The target was a macro domain-containing protein.

Target sequence: MIHEHRGNLFELFSTVTDDQNALHIIAHGCNAQGKMGSGFAKELRNRYPMAYDDYKAYEKEMGFLRIGQIAYSAINDNLIIANCITQKMYGNDGAKYVSYDAIDDVFKHLNYFCKVDRDVHVHFPKIGADLGGGNWNVIKEIIDHRLVNAEKHLYILK

Starting minibinder sequence: MKKMTKKELASMLNRLFAYAEAIVAGDKQMIKVTEKMAEKAKRILDKHGIDFEKVLDDIIKELKK

All structures and shifts in binding described here were computed by a model, not measured.

The first candidate, p.Phe17Arg, sharply decreased predicted affinity and was dropped. Phe17, on the binder's first helix, had rested against target His109 and Tyr112, and with arginine there the model could not place the binder reliably. A flexible, charged side chain was probably a poor substitute for a ring among aromatic neighbours.

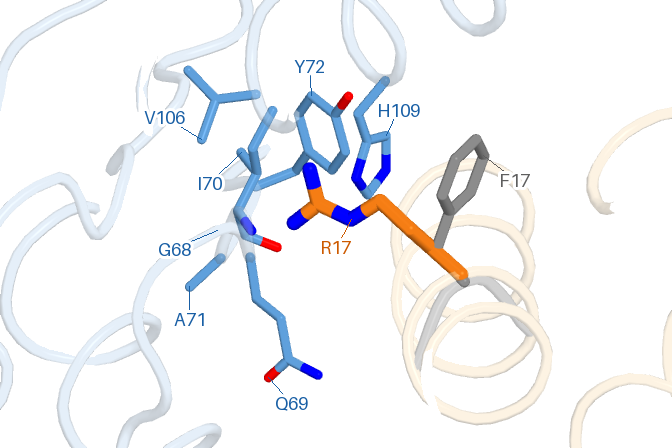
The p.Phe17Arg variant laid onto the earlier design's pose, with the old side chain gray, the new one orange and target residues, including Gln69, Tyr72 and His109, blue. Each close-up shows one of several predicted models, with close polar atoms joined by dashes; the discussion ignores those that don't recur across predictions.

With p.Arg15Lys, computed binding stayed about level, and the starting design remained the current lead. Either side chain formed a salt bridge from the first helix to target Glu61, suggesting that the charge mattered more than the group carrying it. A new hydrogen bond from binder Glu62 to target Asn111 brought no evident benefit.

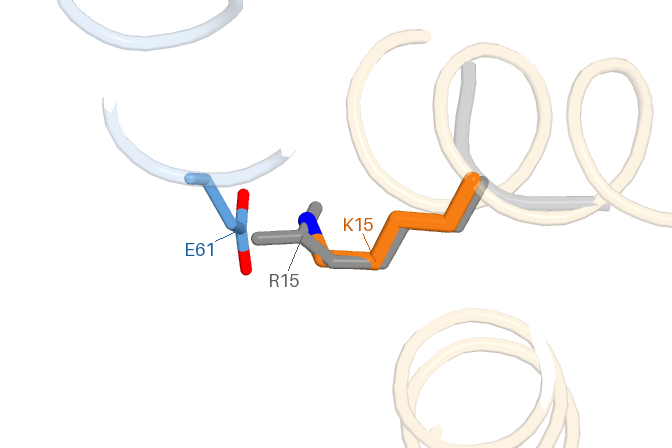
The change p.Arg15Lys beside target Glu61.

The change p.Leu13Ser was predicted to strengthen binding and became part of the current lead. Leucine on the first helix had touched target Tyr112 and Phe113, whereas serine lay against Tyr72 and Phe113. Giving up hydrophobic surface is usually costly, but here a smaller residue may have let the helix settle more comfortably among the rings.

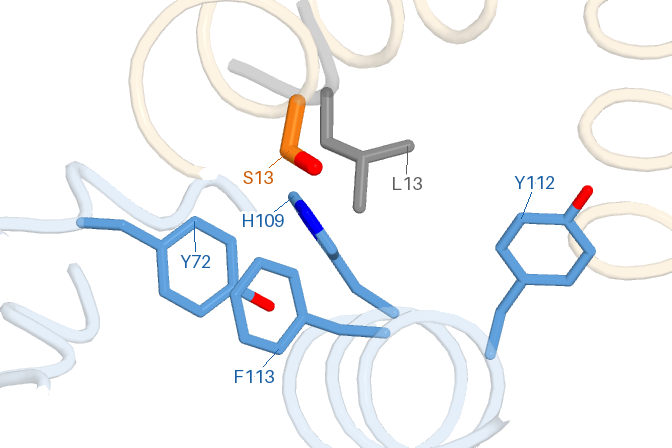
The change p.Leu13Ser among target Tyr72, His109, Tyr112 and Phe113.

Next came p.Glu21Gln, which increased predicted affinity and was carried forward. Glutamate on the first helix had hydrogen-bonded to target Gln69, while glutamine bonded to the backbone of target Gly68. An amide can donate hydrogen bonds as well as accept them, which may have suited that backbone. Binder Glu62 also gained contacts with target Lys108 and Asn111, so the benefit need not have been wholly local.

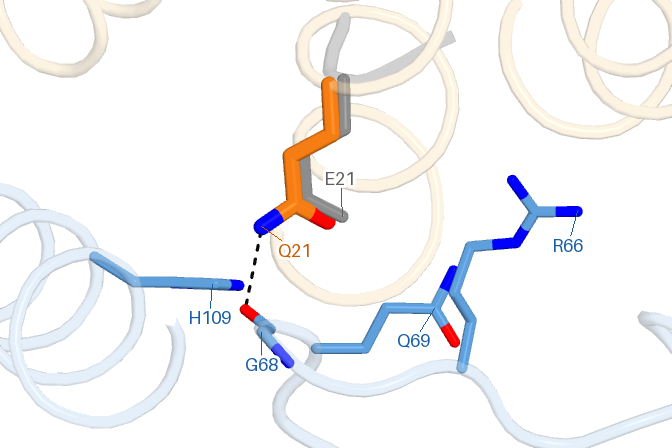
The change p.Glu21Gln near target Arg66, Gly68, Gln69 and His109.

For p.Met37His, computed binding went down steeply, and methionine was retained. From the second helix it had lain across target Glu61 and Met62. Histidine still touched Met62 and hydrogen-bonded to its backbone, but left Glu61. Binder Ala18 also parted from target Met62, and binder Lys6 from target Leu23 and Ile80. The rigid ring plausibly shifted the binder at a cost that the new bond could not repay.

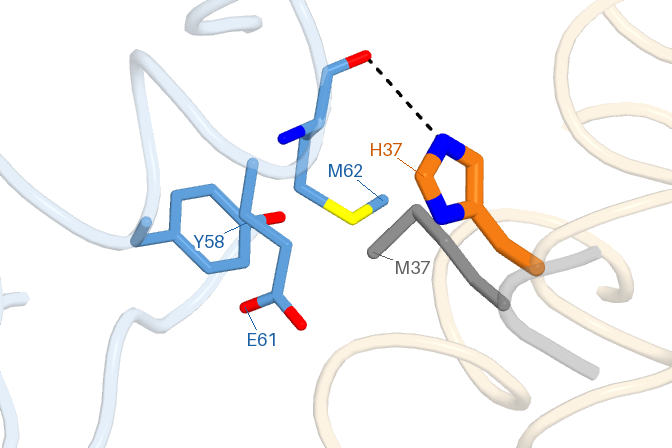
The change p.Met37His with target Tyr58, Glu61 and Met62.

The candidate p.Ala10Tyr was predicted to weaken binding greatly and was set aside. Alanine's methyl group, on the first helix, had sat against target Tyr72, and the tyrosine variant yielded no dependable bound arrangement. There was probably too little room for a large ring.

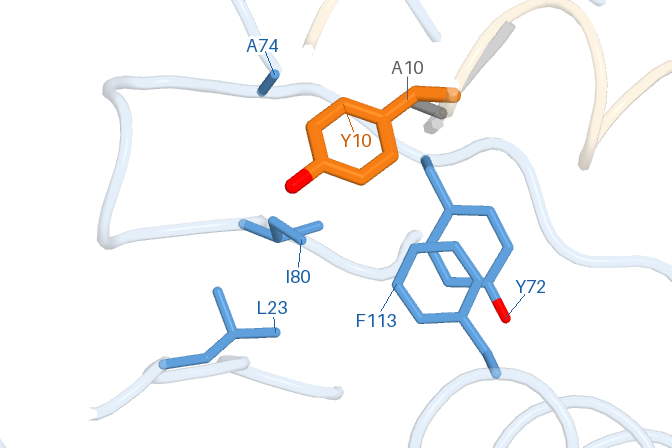
The change p.Ala10Tyr among target Leu23, Tyr72, Ala74, Ile80 and Phe113.

At the binder's C-terminus, p.Lys65Gly left predicted affinity essentially unchanged and was not adopted. Lys65 had made backbone hydrogen bonds to target Lys108 and Arg146, and glycine kept the one to Arg146. Neither the lysine side chain nor the other bond appeared to contribute much.

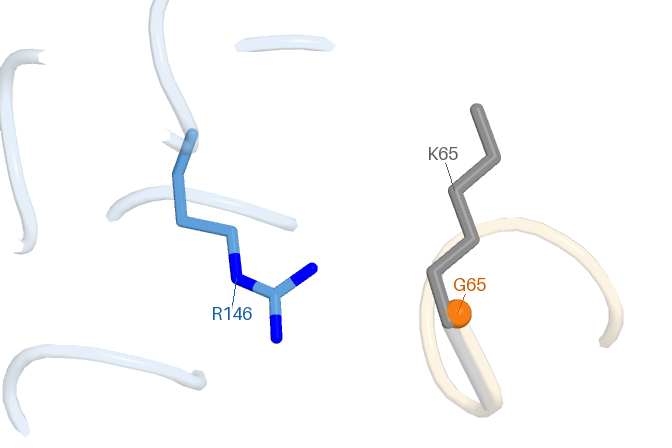
The change p.Lys65Gly beside target Arg146.

With p.Ala18Pro, computed binding went up, and this candidate became the current lead. Alanine had touched target Met62, and proline reached target Gln69 as well. On the second helix, binder Val33 met target Phe64 while binder Thr34 left target Met62; farther away, binder Lys6 regained contact with target Arg118. Proline often strains a helix, but at this point in the first helix its ring may have filled a gap or favored a useful bend.

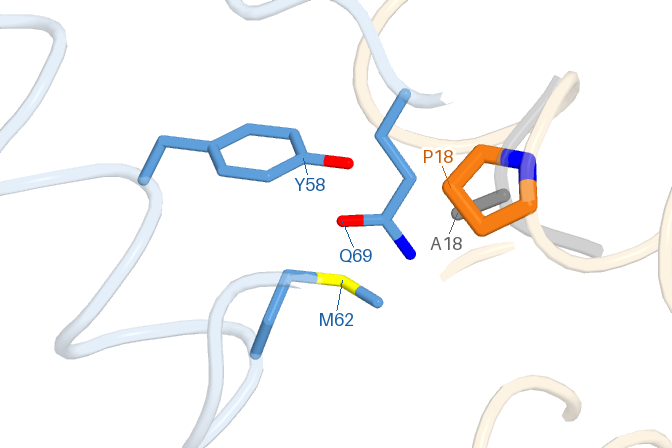
The change p.Ala18Pro near target Tyr58, Met62 and Gln69.

On the third helix, p.Glu62Asp made little difference to predicted affinity, so the current lead stood. The shorter acid preserved the contact with target Tyr112 and a salt bridge to target Lys115, but lost the hydrogen bond to target Asn111. That bond was either dispensable or offset by new packing between binder Leu63 and target Lys108.

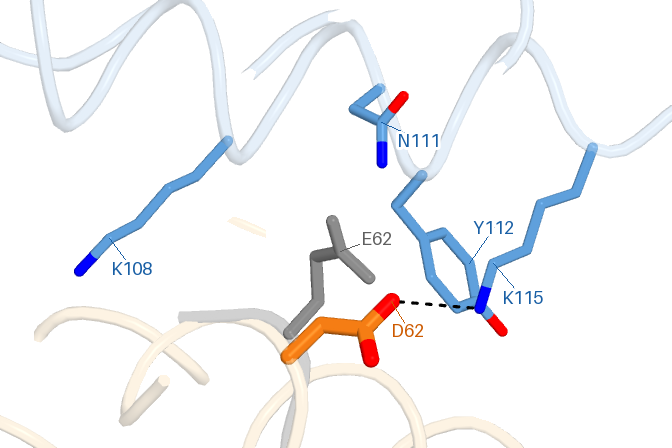
The change p.Glu62Asp with target Lys108, Asn111, Tyr112 and Lys115.

At the same position, p.Glu62Trp held computed binding roughly steady and was not kept. Tryptophan gave up the salt bridge but spread over target Lys108, Asn111, Tyr112 and Lys115, hydrogen-bonding to the Lys108 backbone. Binder Asp58 took over the bridge to Lys115 and bonded to Tyr112, while binder Lys65 lost its bond to target Arg146. The gains and losses seemed to cancel despite the broader contact.

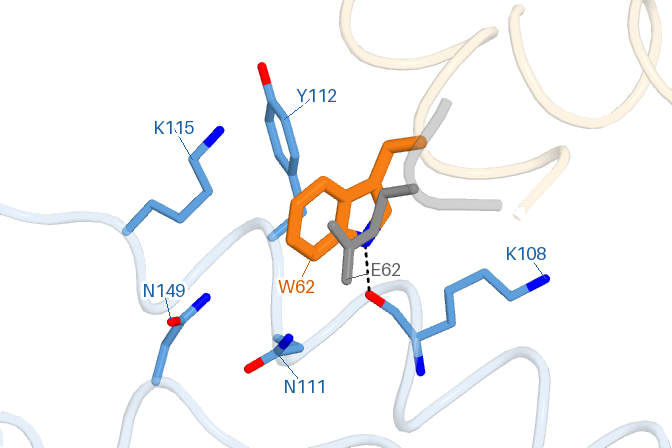
The change p.Glu62Trp with target Lys108, Asn111, Tyr112, Lys115 and Asn149.

The change p.Met30Gln was predicted to leave binding much as it was and went no further. Methionine on the second helix had leaned on target Phe64 and Arg66, and glutamine touched only Arg66. The lost contact may have mattered little because binder Val33 also covered that phenylalanine.

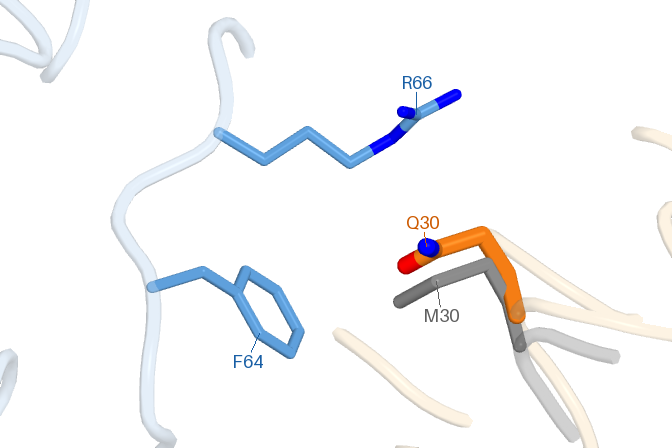
The change p.Met30Gln beside target Phe64 and Arg66.

After p.Lys28Pro, predicted affinity scarcely moved, and lysine stayed. Neither residue made lasting contact with the target. The position lay at the start of the second helix, where proline is generally easy to accommodate.

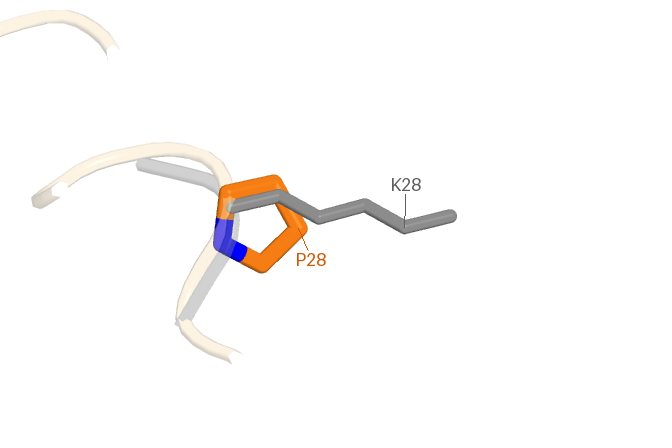
The change p.Lys28Pro, with no target residue near enough to be drawn.

Back on the first helix, p.Ala10Leu caused a large decrease in predicted affinity and was discarded. Where alanine had touched only target Tyr72, leucine also reached Ser73, Ala74, Ile80 and Phe113, yet binder Lys6 lost its packing against target Leu23 and Arg118. Together with the tyrosine result, this suggested that bulk at position 10 acted as a wedge between the two proteins.

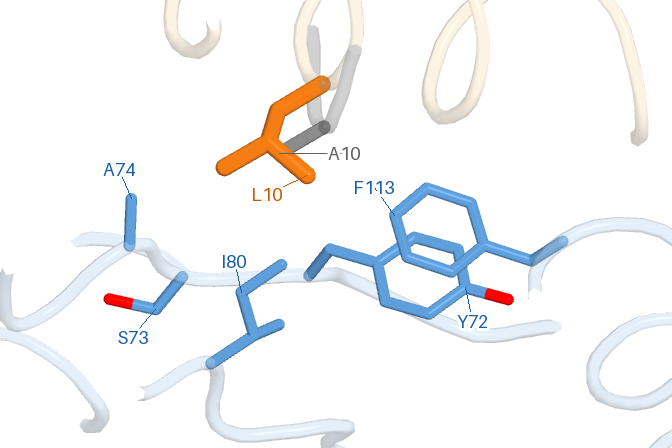
The change p.Ala10Leu among target Tyr72, Ser73, Ala74, Ile80 and Phe113.

The candidate p.Asp58Leu roughly matched the current lead in computed binding and did not replace it. Both residues lay against target Tyr112 from the third helix, so a more hydrophobic side chain apparently had little to add there.

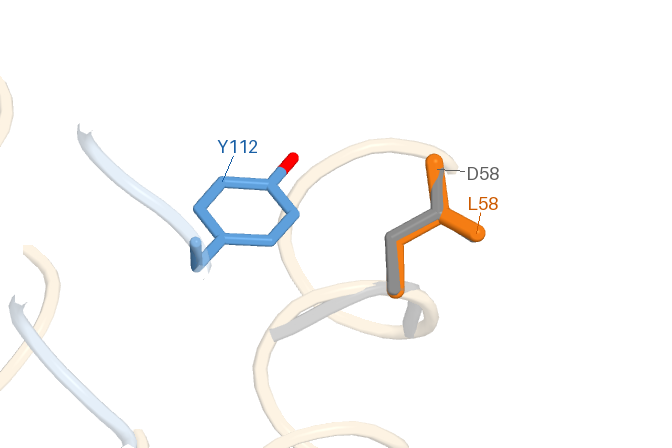
The change p.Asp58Leu beside target Tyr112.

With p.Lys6Arg, predicted affinity was about the same, and the change was passed over. Lysine, early in the first helix, had contacted target Leu23, Asp77, Ile80 and Arg118, bringing two positive charges close together. Arginine hydrogen-bonded to the Asp77 backbone and still touched Asp77 and Ile80, but no longer packed against the others. Its charge remained near that of target Arg118.

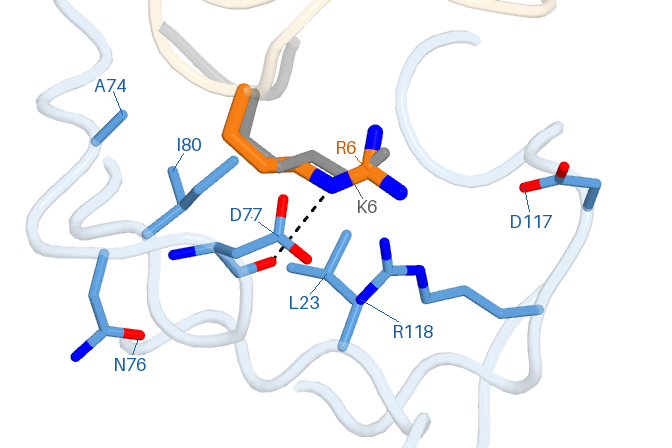
The change p.Lys6Arg near target Leu23, Asp77, Ile80 and Arg118.

On the second helix, p.Val33Lys had no appreciable effect on computed binding and was left out. Lysine touched target Phe64 as valine had, presumably using the hydrocarbon part of its side chain while its charge faced the solvent.

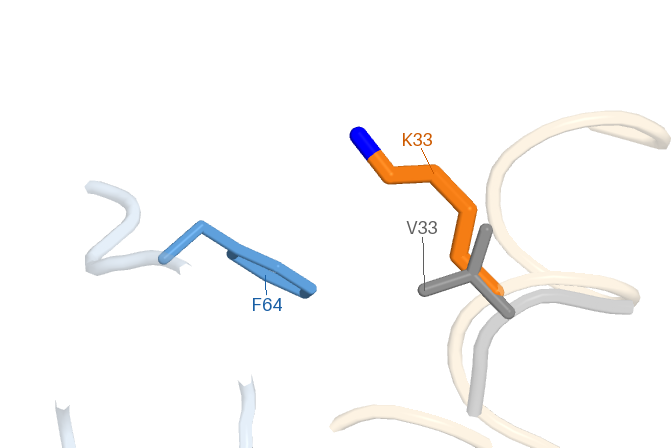
The change p.Val33Lys beside target Phe64.

The change p.Ile59Trp was predicted to weaken binding severely, so isoleucine remained. It had rested on target Tyr112 from the third helix. Tryptophan added a hydrogen bond to that tyrosine and a contact with target His109, but binder Phe17 lost its own contact with Tyr112. Hydrogen bonds from binder Glu62 to target Asn111 and from binder Lys65 to target Lys108 also disappeared. The indole probably intruded on space that Phe17 had used to better effect.

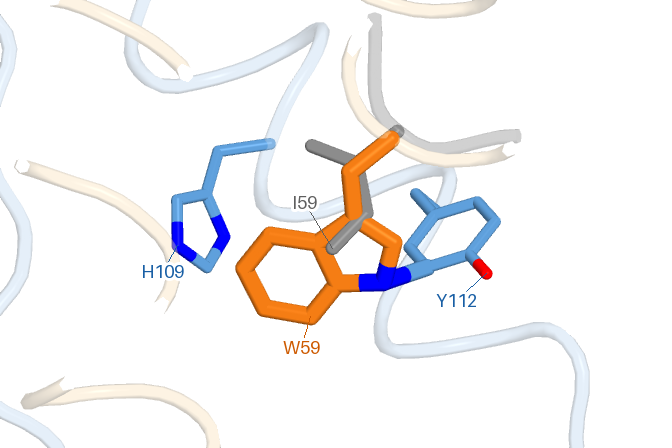
The change p.Ile59Trp with target His109 and Tyr112.

For p.Lys6Met, predicted affinity increased, and the change entered the current lead. Methionine preserved the first helix's contacts with target Leu23, Asp77 and Ile80 without placing a positive charge beside target Arg118. Relief of that repulsion, along with a better match to the leucine and isoleucine, was a likely explanation, consistent with arginine having brought no gain.

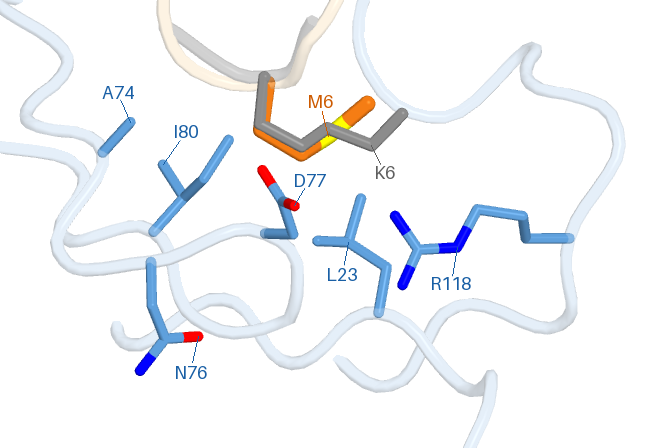
The change p.Lys6Met near target Leu23, Asp77, Ile80 and Arg118.

One residue along, p.Lys7Arg left computed binding practically unaltered and was not taken up. Both side chains only grazed target Ala74, so exchanging one basic residue for another probably had little to act on.

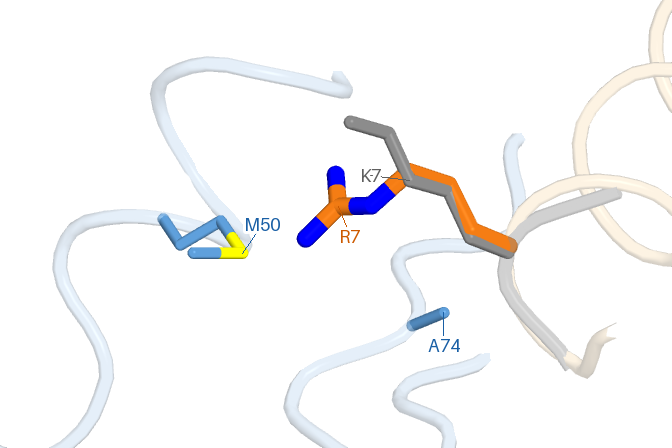
The change p.Lys7Arg with target Met50 and Ala74.

The best design overall carried p.Leu13Ser + p.Glu21Gln + p.Ala18Pro + p.Lys6Met, all on the first helix. Its predicted affinity was far higher than that of the starting design, and its interface was modelled with confidence.

Final sequence: MKKMTMKELASMSNRLFPYAQAIVAGDKQMIKVTEKMAEKAKRILDKHGIDFEKVLDDIIKELKK

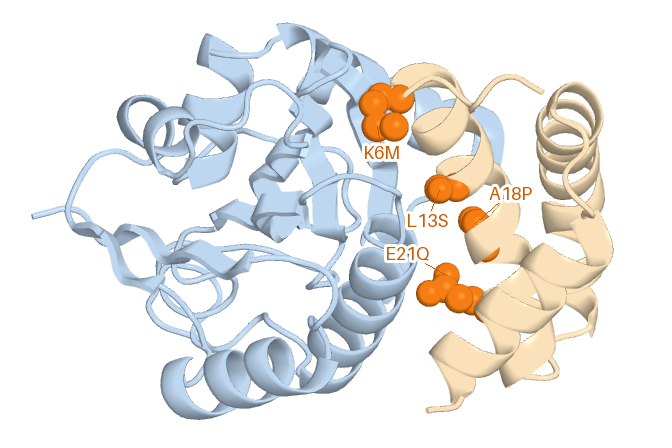
The whole final complex, with the target pale blue, the binder pale orange and the side chains that differ from the start as orange spheres.

Taken together, the predictions favored a binder whose first helix fitted closely against the target. That meant an uncharged, hydrophobic residue at position 6 beside target Leu23 and Ile80, small residues at 10 and 13 against target Tyr72, and phenylalanine at 17 on target His109 and Tyr112. Proline at 18 against target Met62 and an amide at 21 for the backbone of target Gly68 completed the preferred face. Binder Asn14 bonded to the backbone of target Tyr72, and binder Arg15 and Lys40 paired with target Glu61, although of these only position 15 was varied, and it accepted either basic residue.

On the other helices, the predictions favored keeping flexible Met37 against target Glu61 and Met62, and compact Ile59 against target Tyr112. Binder positions 7, 28, 30, 33, 58, 62 and 65 tolerated the changes tried without gaining from them. The features to avoid were bulk at 10 or 59, arginine at 17, histidine at 37 and a positive charge beside target Arg118. Added local contacts did not raise computed binding when they came at the expense of the first helix's existing packing.